The surface covered by the binder consists of a helix near the target's N terminus and a neighbouring β-strand with an exposed backbone edge. The target is a RelE/ParE family toxin of a type II toxin-antitoxin system from Xanthomonadaceae, and the binder is a 124-residue nanobody. All structures and binding effects described here are inferred by computation rather than observed.

Target sequence: MTLQLARRALELGELPAMGKRLERYRPADVRELLERPYRLIYRVTQTQVEILTVLHYRQLMPADLADLHD

Starting nanobody: EVQLVESGGGLVRAGGSLRLSCAASLRTSSNSNYTFGWFRQDPGKEREFVAAINWGDGYTSYPDSVKGRFTISKDNARNAVYLQMNNLKPEDTAVYYCAVFLLNRDTFTIYRYWGQGTQVTVSS

Predicted structure:
């Protein structure tokens, strides 16, 4: 993880709602944040923000939440 | 693990100033990065971001609602952060929480730790 990405990740801890919520994974709070050319996919809970994966913006989103961990 | 203790809240007239303090007990690994933040909350509402400072490089951020009035700073020796609040307005009335956001680079997880809060009341 680069220094720039680490700072961006800490910003997600501060403001987890800044990314767009992905409705397909409800009830889990899974969101995406655009970091061109990639999307940071992360899950929000009460105590943490977990970065699940980084997808290229043209990749199809998996239907199952468990498939985000690759 | 992280323990956070806020202090410095109280009652102040509009236009006045307060300085909040947050003392932190931190135990981090060498692969950790972290940021201190201040948030505030009215009853029944979500916590609102007020200020953050990255512990490593000192980079700060603020929402527009407090820019120019509030300043976050750190004291490395005391492992503490401060929030200087100037030109206070009645809408700044809230419980203020200190927070730490700890990035574990091995697990790509940001852990969010909160203090117990300190009341700030701004009278008109």
């Amino acid at each position: 993880m680069t220094l720039q990405l680490a700072r961006r990740a800490l910003e997600l801890g501060e403001l987890p709602a800044m990314g767009k919520r992905l409705e397909r994974y409800r009830p889990a709070d899974v969101r995406e944040l655009l970091e061109r050319p990639y999307r940071l996919i992360y899950r929000v809970t009460q105590t943490q923000v977990e970065i699940l994966t980084v997808l290229h913006y043209r990749q199809l989103m998996p239907a199952d939440l468990a498939d985000l961990h690759d | 693990e992280v323990q956070l203790v806020e202090s410095g809240g109280g009652l102040v007239r509009a236009g006045g100033s307060l300085r909040l303090s947050c003392a932190a007990s931190l135990r981090t690994s060498s692969n950790s990065n972290y940021t201190f933040g201040w948030f505030r909350q009215d009853p029944g509402k979500e916590r609102e971001f007020v200020a953050a400072i990255n512990w490593g490089d000192g980079y700060t951020s603020y929402p527009d609602s407090v820019k120019g009035r509030f300043t976050i700073s750190k004291d490395n020796a005391r492992n503490a952060v401060y929030l200087q609040m100037n030109n206070l307005k009645p809408e700044d009335t809230a419980v203020y929480y200190c927070a730490v956001f700890l990035l574990n680079r091995d697990t790509f997880t940001i852990y969010r730790y909160w203090g117990q809060g300190t009341q700030v009341t701004v009278s008109s």

Numbering is sequential along each chain and follows no antibody scheme. The nanobody's third binding loop, CDR3, pairs with the strand and rests against the helix, with further contacts from CDR1, CDR2 and the framework. Each trial changes nanobody residues in the parent sequence, meaning the best design so far.

## Trial 1: CDR3

Phe101Tyr/Leu103Phe/Ile110Ser alters three helix-facing residues. Phe101 lies on the target's Gly13 and Glu14, Leu103 on its Ala6, Ala9 and Leu10, and Ile110 among its Ala9, Gly13, Val49 and Ile51. Predicted affinity declines from that of the parent sequence, and no reliable pose emerges. Serine may be too polar for this hydrophobic site, although its effect is not isolated.

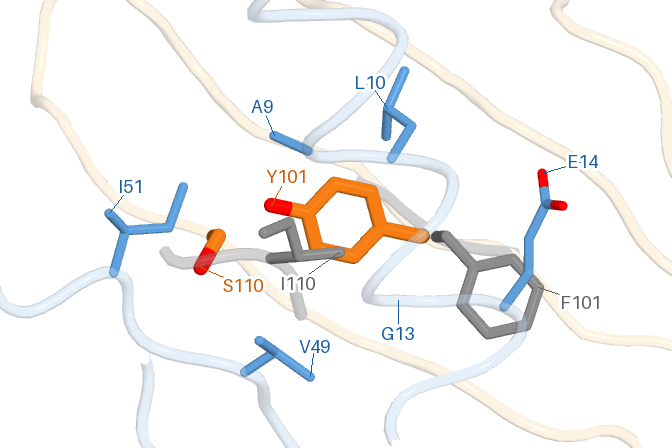
Ile110Ser and Phe101Tyr laid onto the parent pose near target Ala9, Gly13 and Glu14, with old side chains gray, new ones orange and target residues blue. The close-ups each come from a single predicted structure, whose polar contacts are dashed; only those that persist from model to model count as bonds in the text.

## Trial 2: CDR1 and CDR3

Asn33Tyr/Thr109Ala/Tyr111Lys replaces Asn33, which touches target Leu10, and two residues resting on target Gln48. In the computed evaluation, the combination greatly hurts binding. The new contacts are uncertain; crowding at the helix and lost packing along the strand are both plausible causes.

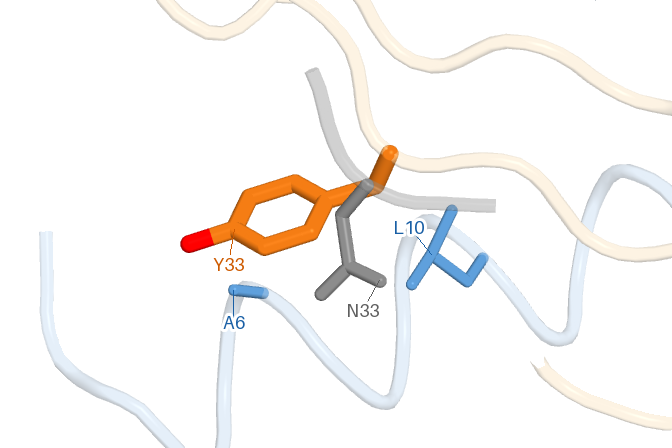
Asn33Tyr beside target Ala6 and Leu10.

## Trial 3: Conservative changes

In Tyr34Trp/Leu102Ile/Ile110Leu, the first two original residues only graze target Leu10, whereas Ile110 bridges helix and strand. According to the prediction, the binder becomes far worse at holding the target and cannot be placed with confidence. All three changes preserve chemical class, which suggests that shape matters as well as hydrophobicity.

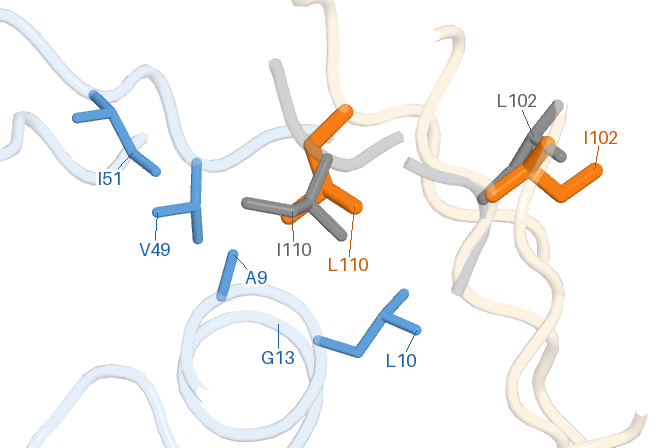
Ile110Leu and Leu102Ile laid onto the parent pose near target Ala9, Leu10, Val49 and Ile51.

## Trial 4: Position 35

Thr35Trp enlarges a CDR1 residue that lightly touches target Leu10 and Glu14. Modelled affinity falls far below that of the parent sequence. No dependable pose results, perhaps because an indole ring cannot fit so close to the helix.

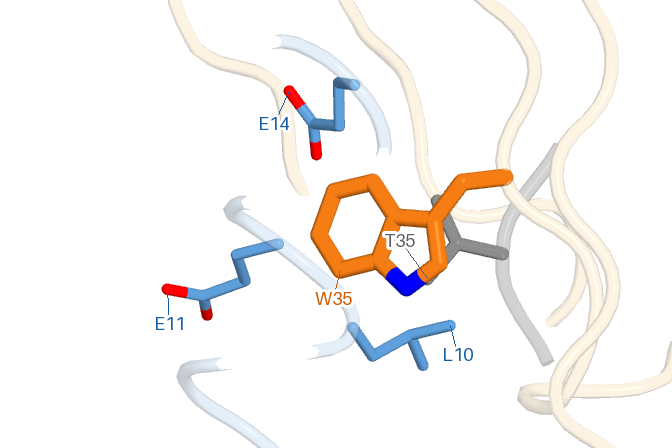
Thr35Trp beside target Leu10, Glu11 and Glu14.

## Trial 5: Position 109

Thr109Val exchanges a hydroxyl for a methyl group on a CDR3 residue lying against target Gln48. The change is computed to help binding and enters the parent sequence. Valine keeps that contact and adds target Glu50, while binder Ile110 loses its packing against target Gly13. Valine favors strand geometry and probably suits the aliphatic stems of the glutamine and glutamate.

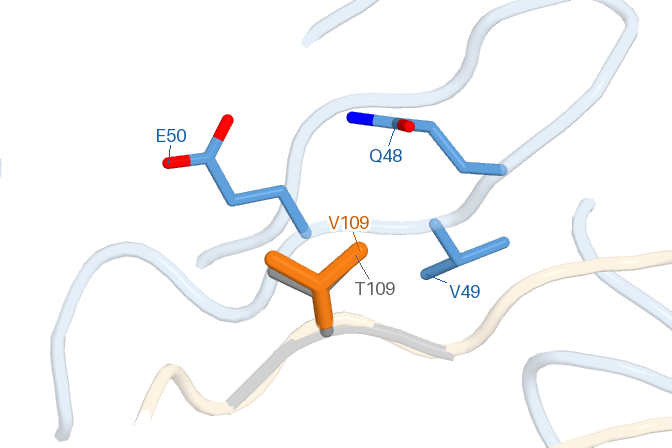
Thr109Val against target Gln48, Val49 and Glu50.

## Trial 6: Position 103

Leu103Trp replaces a leucine that now contacts target Met1, Ala6, Ala9 and Leu10. The predicted hold on the target becomes much weaker, with no well-defined complex. The fused rings are probably too bulky for this patch of the helix.

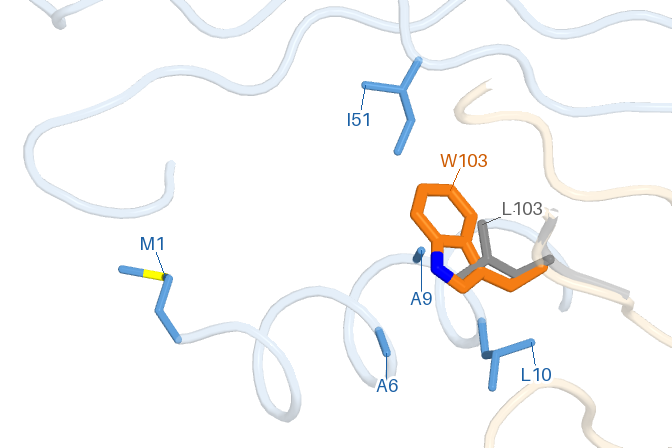
Leu103Trp among target Met1, Ala6, Ala9 and Leu10.

## Trial 7: CDR2 and CDR3

Tyr59Met/Phe101Arg/Arg112Ser removes the rings that cover target Arg7 (Tyr59) and target Gly13 and Glu14 (Phe101). It also shortens Arg112, which hydrogen-bonds to the target backbone at Gly13 and Thr47 and lies against target Pro16 and Gln48. Expected affinity drops steeply from the parent sequence, and the pose is unresolved. Losses at several sites may add together.

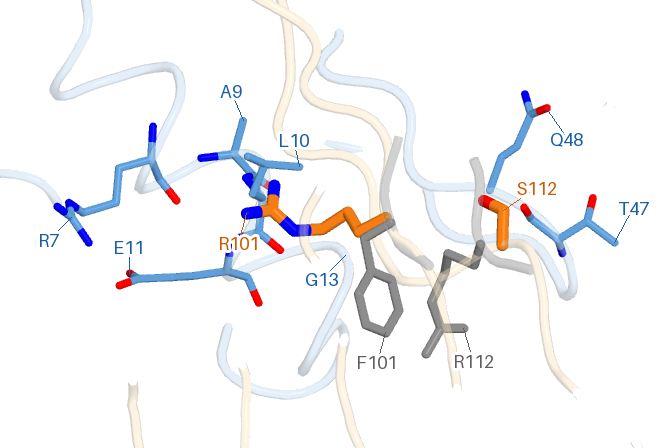
Arg112Ser and Phe101Arg laid onto the parent pose near target Leu10, Gly13, Thr47 and Gln48.

## Trial 8: CDR3 hydrophobic residues

Leu102Ile/Leu103Trp/Phe108Leu changes the marginal Leu102, the helix-facing Leu103, and Phe108, which touches target Met1 and pairs with the backbone of target Ile51. In the calculation, this severely hurts binding and leaves no trustworthy pose. Trp103 could account for the result, given its effect alone.

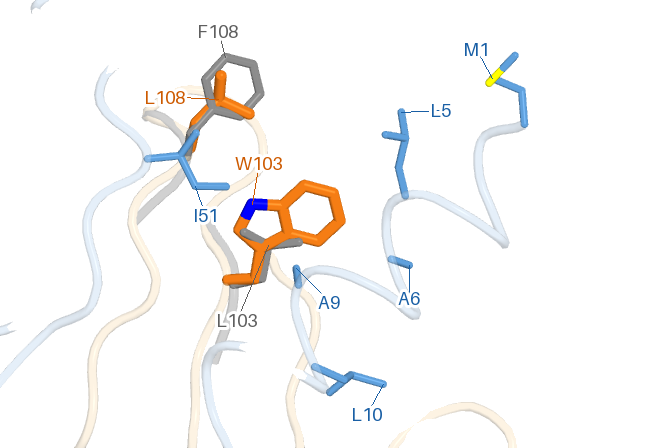
Leu103Trp and Phe108Leu near target Met1, Ala6, Leu10 and Ile51.

## Trial 9: Position 110

Ile110Met puts an unbranched chain where isoleucine meets target Ala9, Val49 and Ile51. The prediction makes the binder far worse at holding the target, and its placement is uncertain. Methionine is longer and more flexible, and the position may need β-branching to support its backbone hydrogen bond with target Val49.

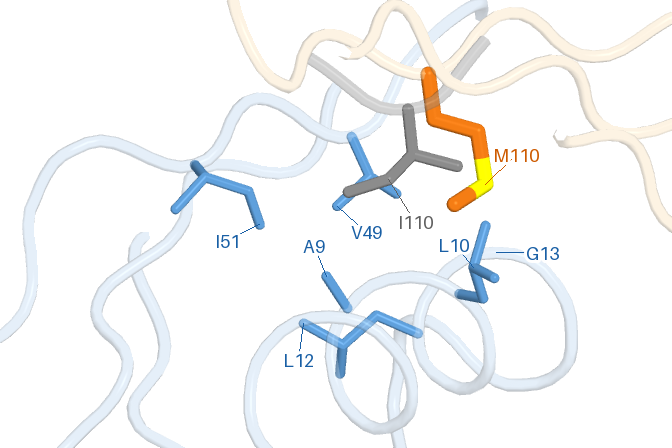
Ile110Met among target Ala9, Gly13, Val49 and Ile51.

## Trial 10: Position 33

Asn33Thr alters a CDR1 residue that now only brushes target Ala6 and Leu10. Computed affinity declines sharply from the parent sequence, and no convincing pose is found. Such light contacts do not explain so large an effect.

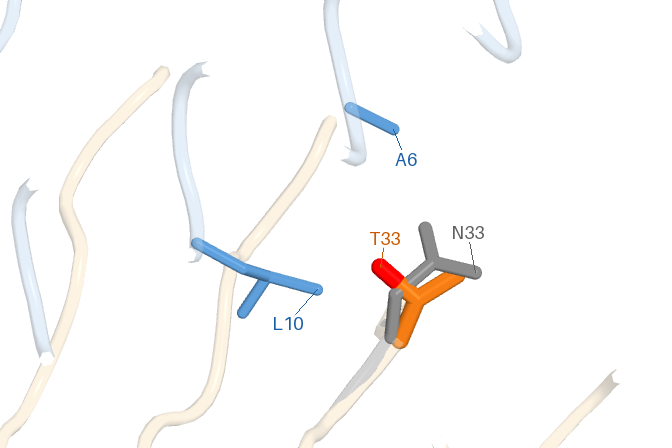
Asn33Thr beside target Ala6 and Leu10.

## Trial 11: Positions 33, 108 and 110

Asn33Thr/Phe108Leu/Ile110Val combines the same peripheral change with smaller replacements for Phe108, on target Met1, and Ile110, on target Ala9, Val49 and Ile51. The set is predicted to help binding, and all three changes are carried forward.

Leu108 packs against both Met1 and Ile51 of the target, Val110 against its Ala9, and both keep their backbone hydrogen bonds. Binder Phe49 and Arg105 gain contacts with target Leu15 and Met1, respectively, while Thr33 stays marginal. The smaller side chains may let CDR3 settle more closely, but this trial cannot apportion the credit.

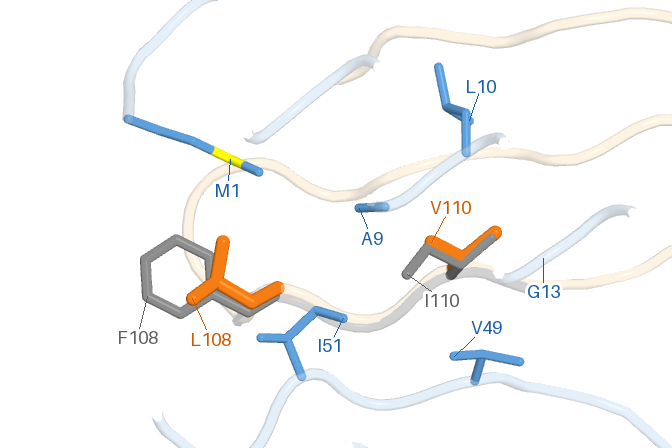
Ile110Val and Phe108Leu near target Met1, Ala9, Val49 and Ile51.

## Trial 12: Position 52

Ala52Lys lengthens a CDR2 residue that scarcely reaches target Glu14. According to the prediction, the binder holds the target better, and Lys52 joins the parent sequence. It packs against Glu14 and forms a salt bridge with it, the likely source of the gain. Binder Phe39 loses contact with that glutamate, while Val110 gains target Leu10.

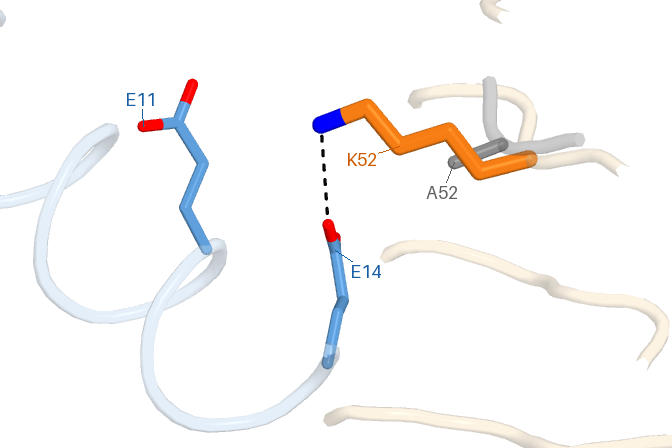
Ala52Lys near target Glu11 and Glu14.

## Trial 13: Position 101

Phe101Trp enlarges the ring lying over target Gly13 and Glu14. Predicted affinity is far lower than for the parent sequence, and the new contacts cannot be assigned. Glycine lets a ring approach the helix backbone closely, and that fit may leave no room for an indole.

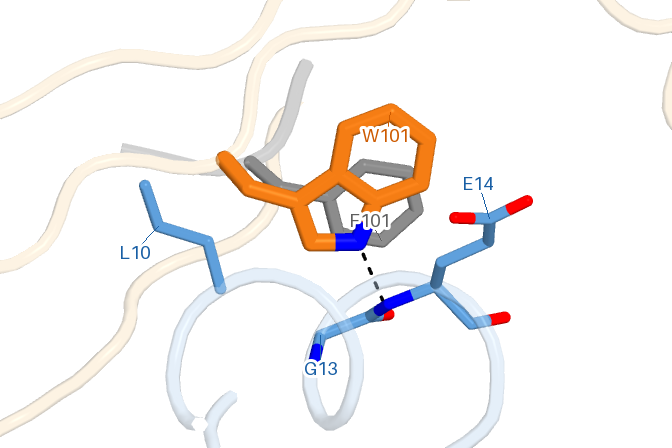
Phe101Trp beside target Leu10, Gly13 and Glu14.

## Trial 14: Along the strand

Leu108Arg/Tyr111Arg/Arg112Gly replaces the leucine on target Met1 and Ile51, the tyrosine on target Gln48, and the arginine linking target Gly13 and Thr47. The modelled effect is a large loss of binding.

Arg108 forms a salt bridge with target Asp70 and a hydrogen bond to the backbone of target Leu52, and Arg111 hydrogen-bonds to target Gln48. However, Gly112 retains almost no contact, and binder Lys52 and Thr35 lose their salt bridge and hydrogen bond to target Glu14. These losses apparently outweigh the new polar contacts.

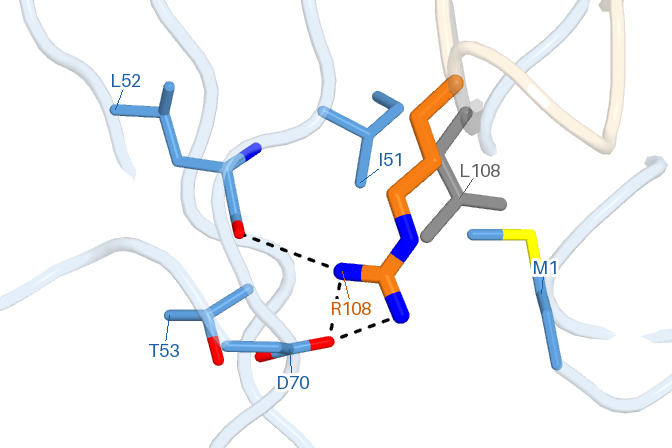
Leu108Arg near target Ile51, Leu52 and Asp70.

## Trial 15: Position 110

Val110Ile restores the starting residue where valine touches target Ala9, Leu10 and Gly13. The binder is predicted to be worse at holding the target. Isoleucine contacts target Ala9, Val49 and Ile51, and although binder Arg112 gains packing on target Gly13, Thr35 loses its hydrogen bond to target Glu14. The extra carbon may shift how the binder sits on the helix.

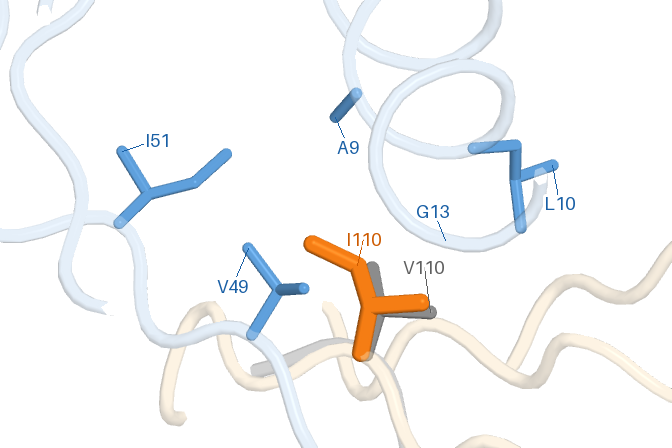
Val110Ile among target Ala9, Leu10, Gly13, Val49 and Ile51.

## Trial 16: Positions 34, 103 and 111

Tyr34Phe/Leu103Tyr/Tyr111Asn changes a tyrosine grazing target Leu10, the leucine on target Met1, Ala6 and Leu10, and the tyrosine on target Gln48. Expected affinity hardly departs from that of the parent sequence, which is retained. Phe34 remains peripheral, Tyr103 covers target Ala6, Ala9 and Leu10, and Asn111 hydrogen-bonds to target Gln48, while binder Leu108 loses target Met1. Gains and losses may cancel.

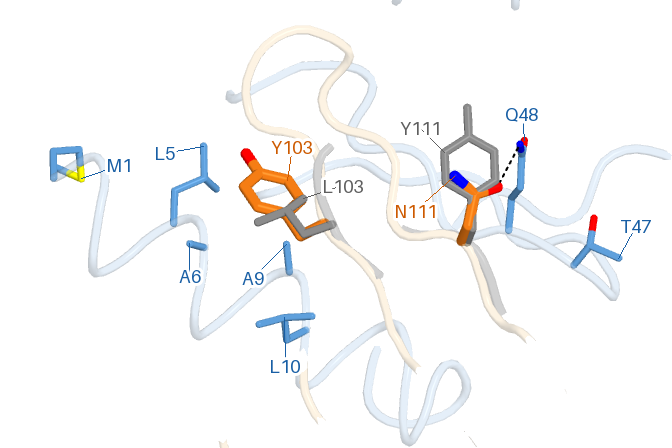
Leu103Tyr and Tyr111Asn near target Ala6, Ala9, Leu10 and Gln48.

## Trial 17: Position 108

Leu108Tyr places a ring where leucine meets target Met1 and Ile51. As computed, it neither appreciably helps nor hurts binding, so leucine stays. Tyrosine keeps both contacts and the backbone hydrogen bond, suggesting some freedom in side-chain size here.

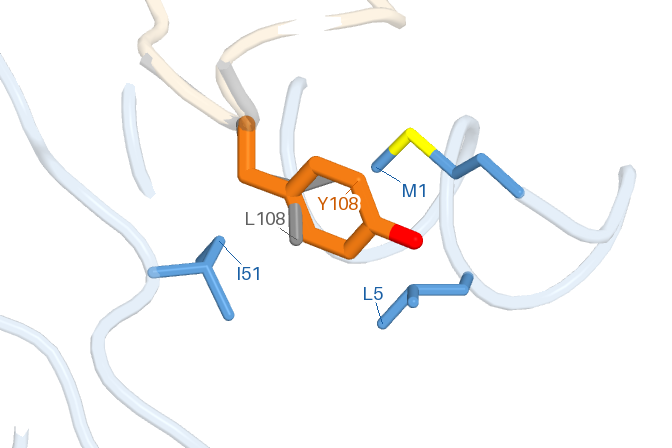
Leu108Tyr beside target Met1, Leu5 and Ile51.

## The resulting interface

The best design carries Asn33Thr/Ala52Lys/Phe108Leu/Thr109Val/Ile110Val. It is predicted to bind far better than the starting nanobody, with a confidently modelled interface.

Final sequence: EVQLVESGGGLVRAGGSLRLSCAASLRTSSNSTYTFGWFRQDPGKEREFVAKINWGDGYTSYPDSVKGRFTISKDNARNAVYLQMNNLKPEDTAVYYCAVFLLNRDTLVVYRYWGQGTQVTVSS

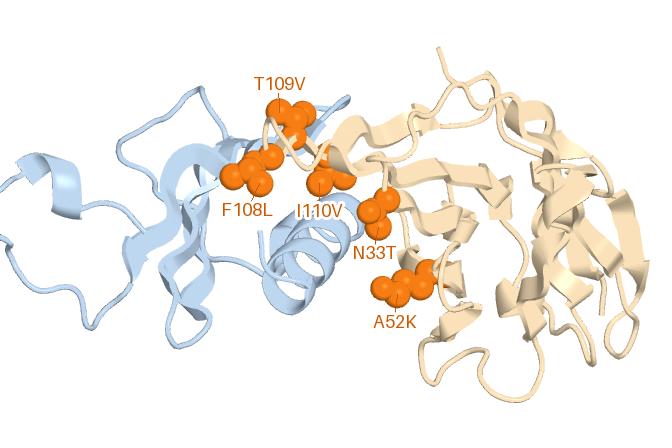
The final complex, with the target pale blue, the binder pale orange and side chains that differ from the start as orange spheres.

The predictions favor a binder whose positions 108, 110 and 112 pair with the target backbone at Ile51, Val49 and Thr47. A compact, β-branched hydrophobic residue suits position 110, with valine preferred to isoleucine and methionine disfavored. Valine is also preferred to threonine at 109, whereas 108 accepts leucine or tyrosine. Arg112 reaches across to the helix and appears worth keeping, though it is never changed alone.

Against the helix, the predictions favor phenylalanine at binder position 101 and leucine at 103, where tyrosine is tolerated in one combination. Target Glu14 is best met by a positive charge from Lys52 and a hydrogen bond from the small Thr35. They disfavor tryptophan at 35, 101 or 103, and new polar contacts gained at the expense of those to target Gly13, Glu14 and Thr47.